The binder covers a mostly helical surface of a bacterial aspartyl-tRNA amidotransferase, where nonpolar patches lie among charged side chains. It is a minibinder of 83 residues and meets this surface with two helices. Every structure here, and every gain, loss or tie, is a computed estimate rather than a measurement.

Target sequence: MDIKSTLQSDLKDALRHGEETRKSTLRMALSTIKLAEVEKGAQMDEAAYMAIIQKEIKARRESIADAEKANRPELIKQAEEEIAILQGYLPVALSQEELENLAKVAISEVGAASIREMGQVMKLLMPRLQGRATGDQASQVVRKLLQ

Starting binder: QEELSFEEKVEAVLRIAEEQLQAAFEQFLRQVRRAAARAGGKELREDIEFLRRQFEREVRRILKEAPKALANLRRRARRRARQ

Predicted complex (target, then binder):
Amino acid sequence: MDIKSTLQSDLKDALRHGEETRKSTLRMALSTIKLAEVEKGAQMDEAAYMAIIQKEIKARRESIADAEKANRPELIKQAEEEIAILQGYLPVALSQEELENLAKVAISEVGAASIREMGQVMKLLMPRLQGRATGDQASQVVRKLLQ
Amino acid sequence: QEELSFEEKVEAVLRIAEEQLQAAFEQFLRQVRRAAARAGGKELREDIEFLRRQFEREVRRILKEAPKALANLRRRARRRARQ
């Protein structure tokens, strides 16, 4: 079952069981996906669904930063719960070691020796991340390795 | 396979935006009720101000995304009409 279908099924379950935080979190994620699909005129691939989920997580992290400044620990706890719900729809994040290994393999396959070849390395590496690391994370690792 | 007309796509965007606004407002009211159950006087006012700012930020995001989607749909419709 793809991410969208799983979200729809889980929303139905959250409604049935009266799980308010889970319901509101999944409803917003689904509506964002539906908006993107209307604009595109077609269903999206799993990578696009994952990107939308990651954007929803980023918004909650910004809310945590605001709640920390306001010293509102209950609001932090609620946002963390929402993040945990959304993270369940993403593959487990790559560890630093896993990301470094993927970067080393990509560097070796390109035959890259310097930062000049960064673009070629990133072009090969990015599809292999499969949403388990951001482009910023990957570029930092590649840049470090090509020094 | 039947493609939605431009008007049908516009209505879908507006309906989705309406649903998003309603969900955000329901969450805001729920959070205000929780704050009222926990806090008295001065703390309640501070909690409501914080929650209001969060709600306004979410509304701004929704109201930015919907016009952007409509503009993209109009651009695509114009390209199709020229063909």
């Amino acid at each position: 079952m793809d991410i969208k279908s799983t979200l729809q099924s889980d929303l139905k379950d959250a409604l049935r069981h009266g799980e308010e935080t889970r319901k509101s979190t999944l409803r917003m994620a689904l509506s964002t996906i539906k908006l993107a699909e209307v604009e595109k005129g077609a269903q999206m691939d799993e990578a696009a669904y994952m990107a939308i989920i990651q954007k929803e997580i980023k918004a909650r992290r910004e809310s945590i930063a605001d709640a920390e400044k306001a010293n509102r620990p209950e609001l932090i706890k609620q946002a963390e719960e929402e993040i945990a719900i959304l993270q369940g729809y993403l593959p487990v994040a790559l560890s630093q070691e896993e990301l470094e290994n993927l970067a080393k393999v990509a560097i070796s396959e390109v035959g890259a020796a310097s930062i000049r070849e960064m673009g070629q390395v990133m072009k090969l590496l990015m599809p292999r991340l499969q949403g388990r690391a951001t482009g910023d994370q990957a570029s930092q690792v590649v840049r470090k390795l090509l020094q | 396979q039947e493609e939605l007309s431009f008007e049908e796509k516009v209505e879908a965007v507006l309906r989705i935006a309406e649903e998003q606004l309603q969900a955000a407002f329901e969450q805001f009211l729920r959070q205000v009720r929780r704050a009222a159950a926990r806090a008295g006087g001065k703390e309640l006012r501070e909690d409501i101000e914080f929650l209001r700012r969060q709600f306004e930020r979410e509304v701004r995001r929704i109201l930015k995304e919907a016009p952007k989607a409509l503009a993209n749909l109009r651009r695509r419709a114009r390209r199709r009409a020229r063909q």

The binder's first helix runs along the target's Met28, Ser31, Leu35 and Val38, while its second reaches target residues Glu39, Asp66, Arg72 and Leu75. Each trial makes one or more swaps in the current lead, which at first is the starting binder.

## Trial 1

Problem: Binder Lys9 rests against target Val38. Binder Ala69 grazes target Leu35 and Glu39, and binder Leu73 lies against that glutamate. Is Lys9Arg+Ala69Ile+Leu73Asn predicted to give a better binder?

Solution: No, a worse one, and the swaps are dropped. The variant cannot be placed reliably on the target, so no contacts explain the loss or single out a swap.

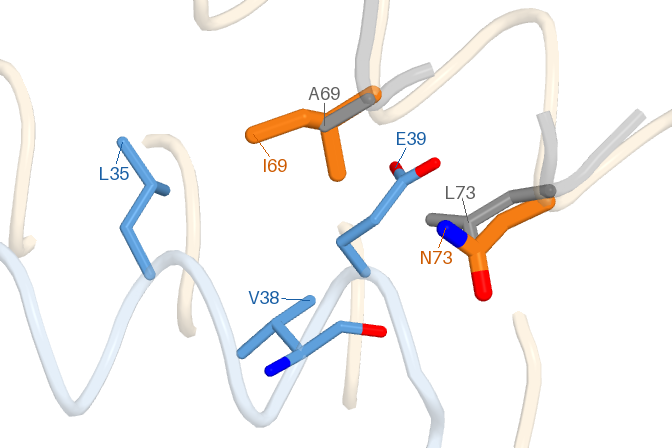
Ala69Ile and Leu73Asn near target Leu35, Val38 and Glu39, with old side chains gray, new ones orange and target residues blue. These views use one predicted model apiece and draw its polar contacts as dashes; the text counts only contacts that most of the models share.

## Trial 2

Problem: Binder Arg57 forms a salt bridge with target Asp66. How should Arg57Asp rank against the current lead in predicted binding?

Solution: About level, so the lead stays. One might expect two aspartates to repel, but the modelled pose is too uncertain to show what happens.

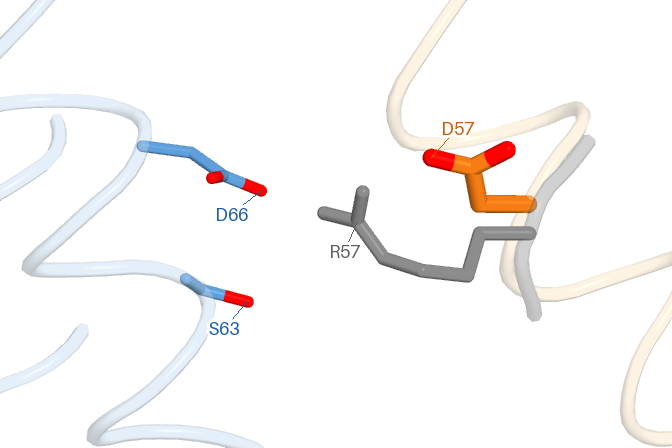
Arg57Asp with target Ser63 and Asp66.

## Trial 3

Problem: Binder Ala23, on the first helix, only just reaches target Arg27 and Met28. Does Ala23Phe weaken or strengthen the predicted association?

Solution: It strengthens it greatly, and this variant becomes the current lead. The ring settles against both residues, probably covering nonpolar surface on the methionine and the arginine's stem that alanine leaves open. Elsewhere, binder Gln54 gains a hydrogen bond to target Ser63, while binder Ile16 loses touch with target Ser31.

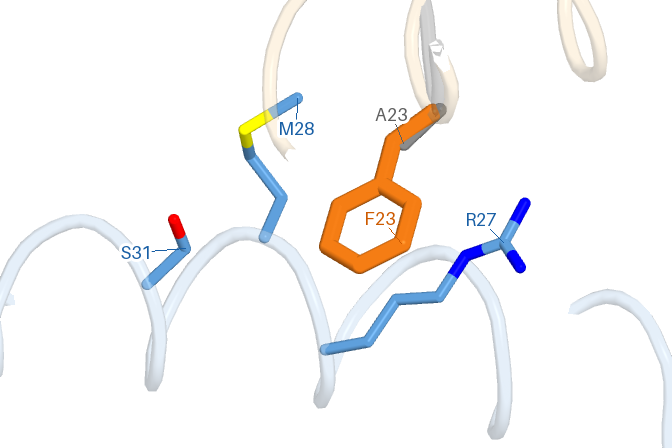
Ala23Phe with target Arg27, Met28 and Ser31.

## Trial 4

Problem: Binder Gln27 brushes target Ser24, Gln78 and Glu82. Would Gln27Arg be expected to give a better binder?

Solution: Yes, and the swap is carried forward. The new arginine forms a salt bridge with target Glu82. That pairing seems to outweigh both the nearby positive charge of target Arg60 and a lost hydrogen bond between binder Gln20 and target Ser31.

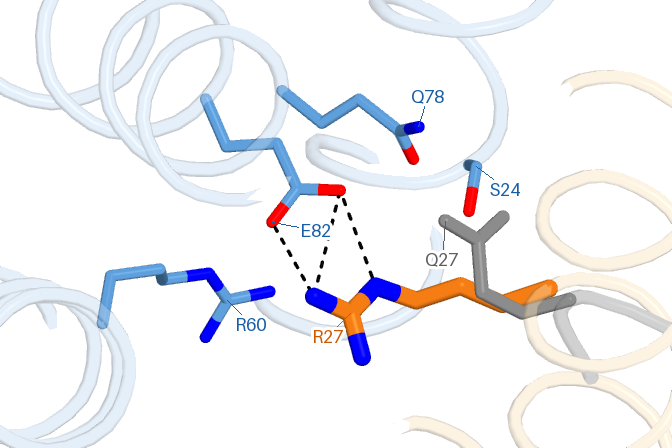
Gln27Arg with target Ser24, Arg60, Gln78 and Glu82.

## Trial 5

Problem: Binder Leu73, on the second helix, leans on target Glu39. Where should Leu73Ile rank in predicted binding?

Solution: Level with the current lead, which stays. Isoleucine makes the same contact, suggesting that either nonpolar shape will do.

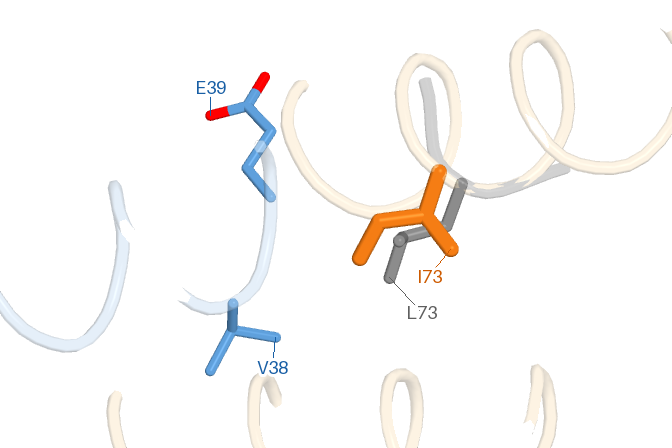
Leu73Ile with target Val38 and Glu39.

## Trial 6

Problem: Binder Val13 meets target Leu35, and binder Phe23 lies across target Arg27, Met28 and Ser31. Binder Lys68 has no lasting partner. Does Val13Ala+Phe23Thr+Lys68Arg weaken or strengthen the modelled association?

Solution: It weakens it, so the lead is unchanged. Binder Ala13 hardly reaches target Leu35, and binder Arg68 only skims target Glu39. The threonine still touches target Arg27 and Met28, along with Ser24, but is much smaller than the ring. Reduced nonpolar coverage at binder positions 13 and 23 is a plausible cause, though their shares cannot be separated.

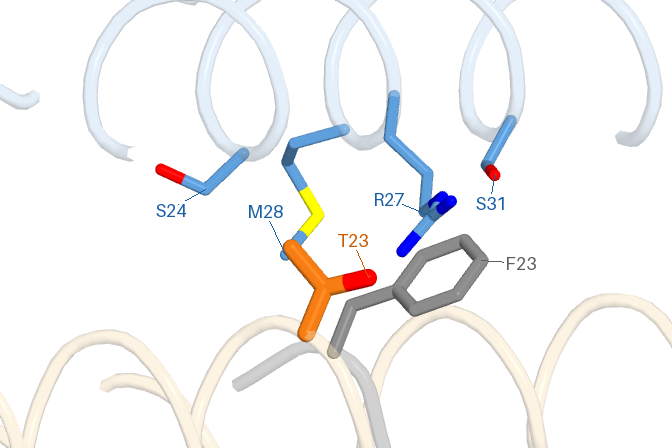
Phe23Thr with target Ser24, Arg27, Met28 and Ser31.

## Trial 7

Problem: Binder Ala39 sits in a loop with no regular target contact. Binder Glu65 pairs with target Lys55, and binder Leu73 touches target Glu39. Is Ala39Phe+Glu65Met+Leu73Ile predicted to improve the binder?

Solution: No, it gives an equivalent one, and the lead stays. The phenylalanine finds no partner, and the isoleucine keeps the contact with target Glu39. The methionine trades a salt bridge for nonpolar contact with target Leu35, perhaps an even exchange.

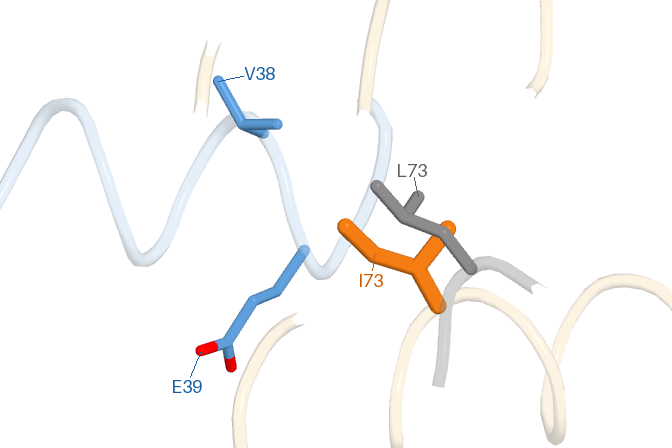
Leu73Ile with target Val38 and Glu39.

## Trial 8

Problem: Binder Arg33, on the first helix, has no consistent contact with the target. How should Arg33Lys rank in computed binding?

Solution: Level with the current lead, and it is not kept. Lysine retains the charge and also finds no partner, so the interface probably changes little.

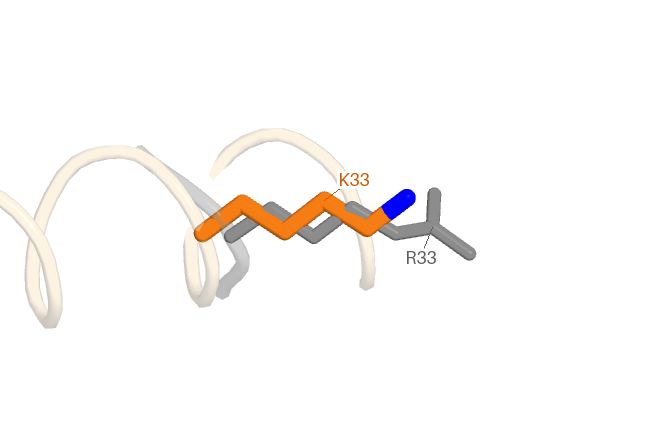
Arg33Lys, with no target residue near enough to draw.

## Trial 9

Problem: Binder Arg27 pairs with target Glu82, close to target Arg60. Binder Leu51 rests on target Leu75, and binder Glu58 grazes target Met28. Does Arg27Phe+Leu51Ile+Glu58Lys weaken or strengthen the predicted association?

Solution: It weakens it, and the swaps are set aside. The ring lies against target Gln78 but cannot form a salt bridge, while neither the isoleucine nor the lysine holds a contact. Binder Arg76 also loses its hydrogen bond to the backbone of target Glu39. Any of these losses could contribute.

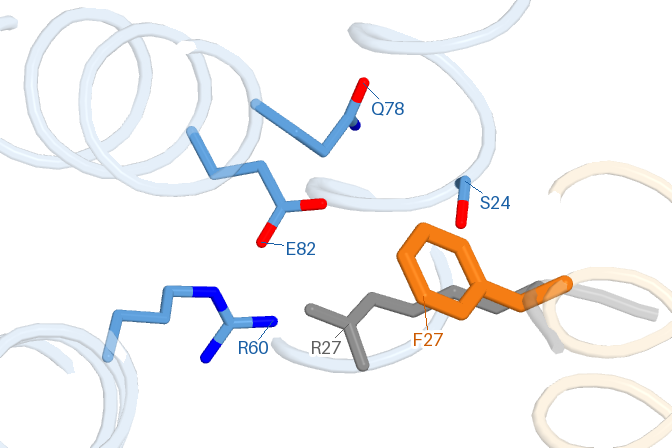
Arg27Phe with target Ser24, Arg60, Gln78 and Glu82.

## Trial 10

Problem: Binder Asp47 makes a salt bridge with Arg72 in a target loop. Would Asp47Ser be expected to give a better binder?

Solution: No, a comparable one, so aspartate remains. Serine hydrogen-bonds to the same arginine, which suggests that a neutral polar partner can stand in for the charge.

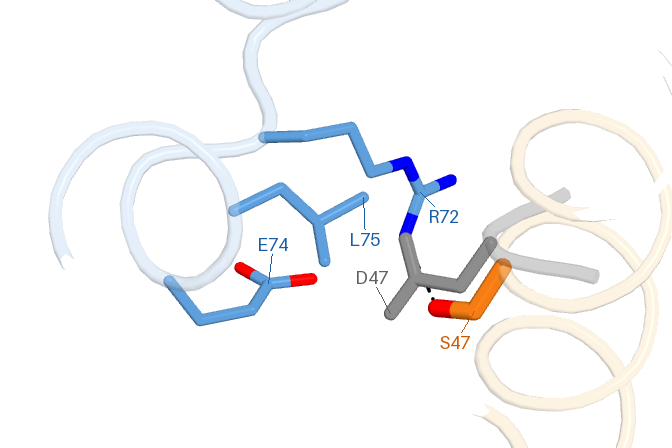
Asp47Ser with target Arg72, Glu74 and Leu75.

## Trial 11

Problem: Binder Phe23 covers target Arg27, Met28 and Ser31. Binder Arg27 pairs with target Glu82, and binder Arg38 lies along target Glu74. Where should Phe23Glu+Arg27His+Arg38Asn rank in predicted binding?

Solution: Far below the current lead, which stays. The glutamate touches target Met28, hydrogen-bonds to target Ser24 and pairs with target Arg27, but binder Glu26 loses its own bridge to that arginine. The histidine makes only glancing contacts, and the asparagine none that persist. The new polar bonds apparently cannot repay the combined loss of the ring and both binder arginines.

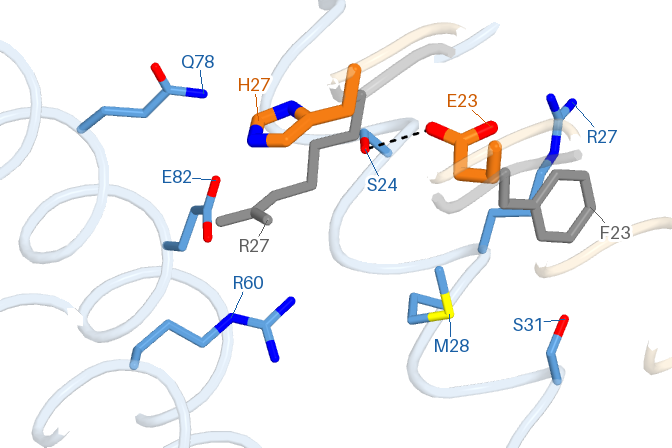
Phe23Glu and Arg27His with target Ser24, Arg27, Met28, Ser31, Arg60, Gln78 and Glu82.

## Trial 12

Problem: Binder Glu43 lightly touches target Arg72. Does Glu43Asp weaken or strengthen the computed association?

Solution: Neither, and the lead is retained. The shorter acid no longer reliably reaches the target, but so faint a contact probably offers little to lose.

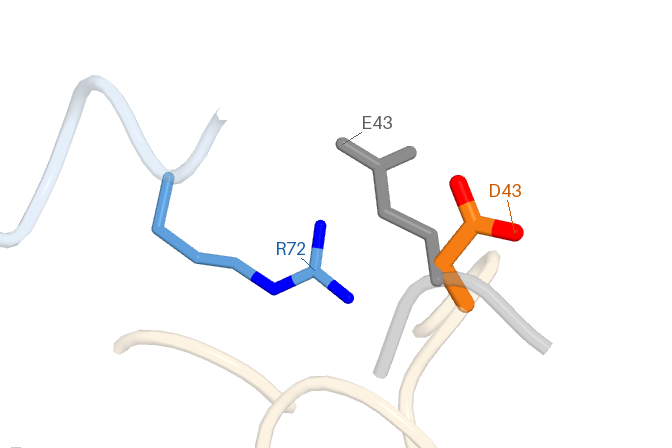
Glu43Asp with target Arg72.

## Trial 13

Problem: Binder Gln20 sits against target Met28 and Ser31. Binder Arg34 pairs with target Glu74 and Glu81 and touches Gln78, while binder Ala69 grazes target Leu35 and Glu39. Is Gln20Phe+Arg34Gln+Ala69Arg predicted to give a better binder?

Solution: No, an equivalent one, and nothing is carried forward. The new ring extends the contact to target Thr32, and the new arginine lies along target Leu35 and Ala36 and pairs with Glu39. However, binder Gln34 offers just a hydrogen bond to target Gln78, and binder Phe23 loses contact with target Met28. Gains and losses may cancel.

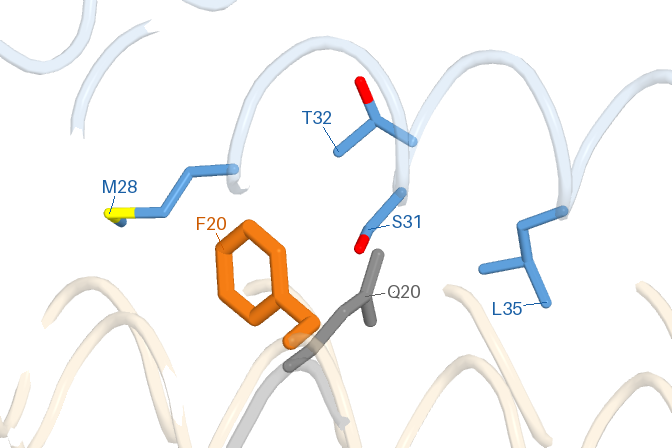
Gln20Phe with target Met28, Ser31, Thr32 and Leu35.

## Trial 14

Problem: Binder Lys68, on the second helix, has no stable partner on the target. How should Lys68Arg rank in predicted binding?

Solution: Level with the current lead, so lysine stays. Arginine forms a salt bridge with target Glu39, but binder Asn72 loses its hydrogen bond and contact there. One partner seems simply to replace another.

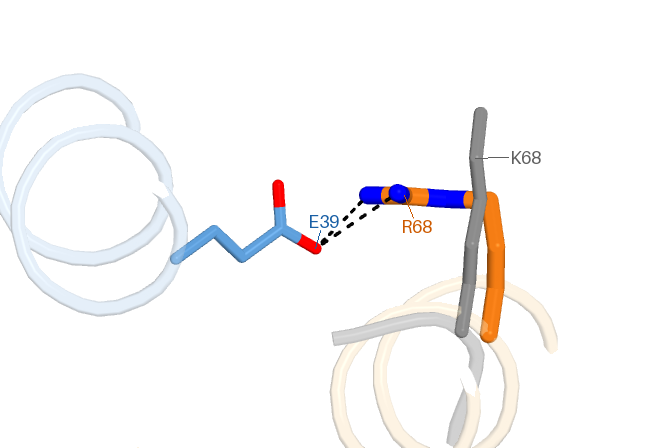
Lys68Arg with target Glu39.

## Trial 15

Problem: Binder Ile16 nestles against target Lys34 and Leu35. Does Ile16Ser weaken or strengthen the modelled association?

Solution: It weakens it greatly, and isoleucine stays. Serine hydrogen-bonds with target Ser31 and still touches Leu35, but no longer meets Lys34. This spot probably needs nonpolar bulk against the leucine and the lysine's stem. Hydrogen bonds can be a poor substitute, since water already supplies them to the separate proteins.

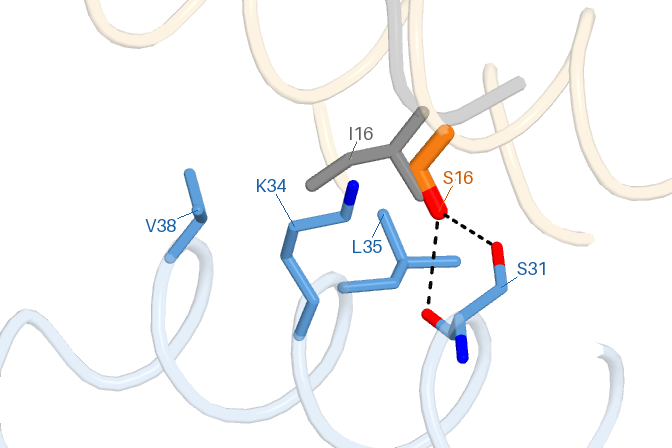
Ile16Ser with target Ser31, Lys34, Leu35 and Val38.

## Trial 16

Problem: Binder Phe50 lies against target Asp66, Ala67 and Leu75. Binder Arg57 pairs with that aspartate, and binder Lys68 has no regular partner. Would Phe50Val+Arg57Lys+Lys68Arg be expected to give a better binder?

Solution: Yes, and this variant becomes the current lead. Valine touches only target Leu75, lysine preserves the bridge to target Asp66, and arginine pairs with target Glu39. Binder Asp47 now also meets target Leu75, and binder Gln54 shifts its hydrogen bond to the backbone of target Ser63. A smaller side chain at binder position 50 may let the helix settle more comfortably. Lys68Arg alone is neutral, but neither other swap is isolated, so the credit belongs to the combination.

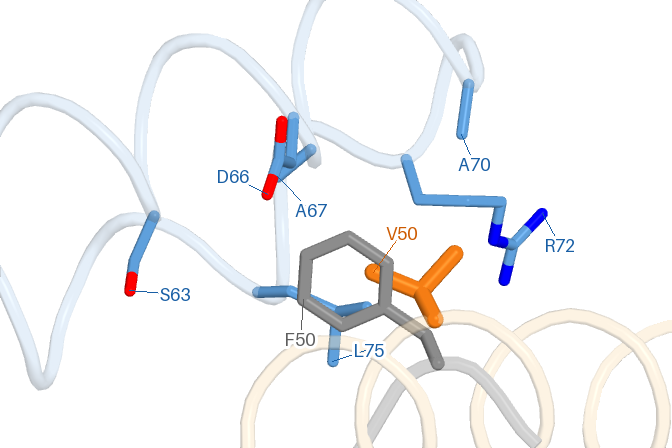
Phe50Val with target Ser63, Asp66, Ala67, Ala70, Arg72 and Leu75.

## What the target wants

The best design overall carries Ala23Phe+Gln27Arg+Phe50Val+Arg57Lys+Lys68Arg. It is predicted to bind far better than the starting binder, and its interface is modelled with confidence.

Final binder: QEELSFEEKVEAVLRIAEEQLQFAFERFLRQVRRAAARAGGKELREDIEVLRRQFEKEVRRILKEAPRALANLRRRARRRARQ

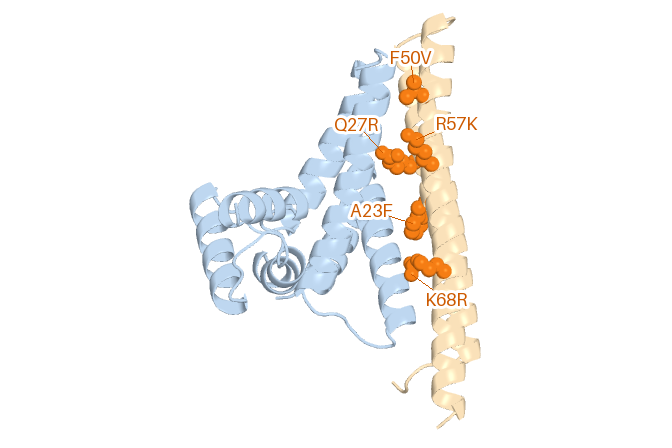
The whole final complex, with the target pale blue, the binder pale orange and side chains that differ from the start as orange spheres.

The predictions favor nonpolar bulk along the binder's first helix, above all isoleucine at position 16 against target Lys34 and Leu35, and phenylalanine at 23 over target Arg27 and Met28. Beside these, they favor arginine at binder position 27 to pair with target Glu82.

On the second helix, the favored design covers target Leu75 with binder Val50 and Leu51, and meets target Asp66 and Glu39 with binder Lys57 and Arg68. The evidence for each of these residues individually is weaker. Binder position 47 accepts aspartate or serine facing target Arg72, position 73 accepts leucine or isoleucine, and conservative swaps at 33 and 43 make little difference.

The predictions argue against a small polar residue at binder position 16, even one that adds hydrogen bonds. They also disfavor giving up the ring at 23 or the arginine at 27, since every combination that does so fares worse. A new salt bridge is not expected to help much when it merely displaces an existing partner.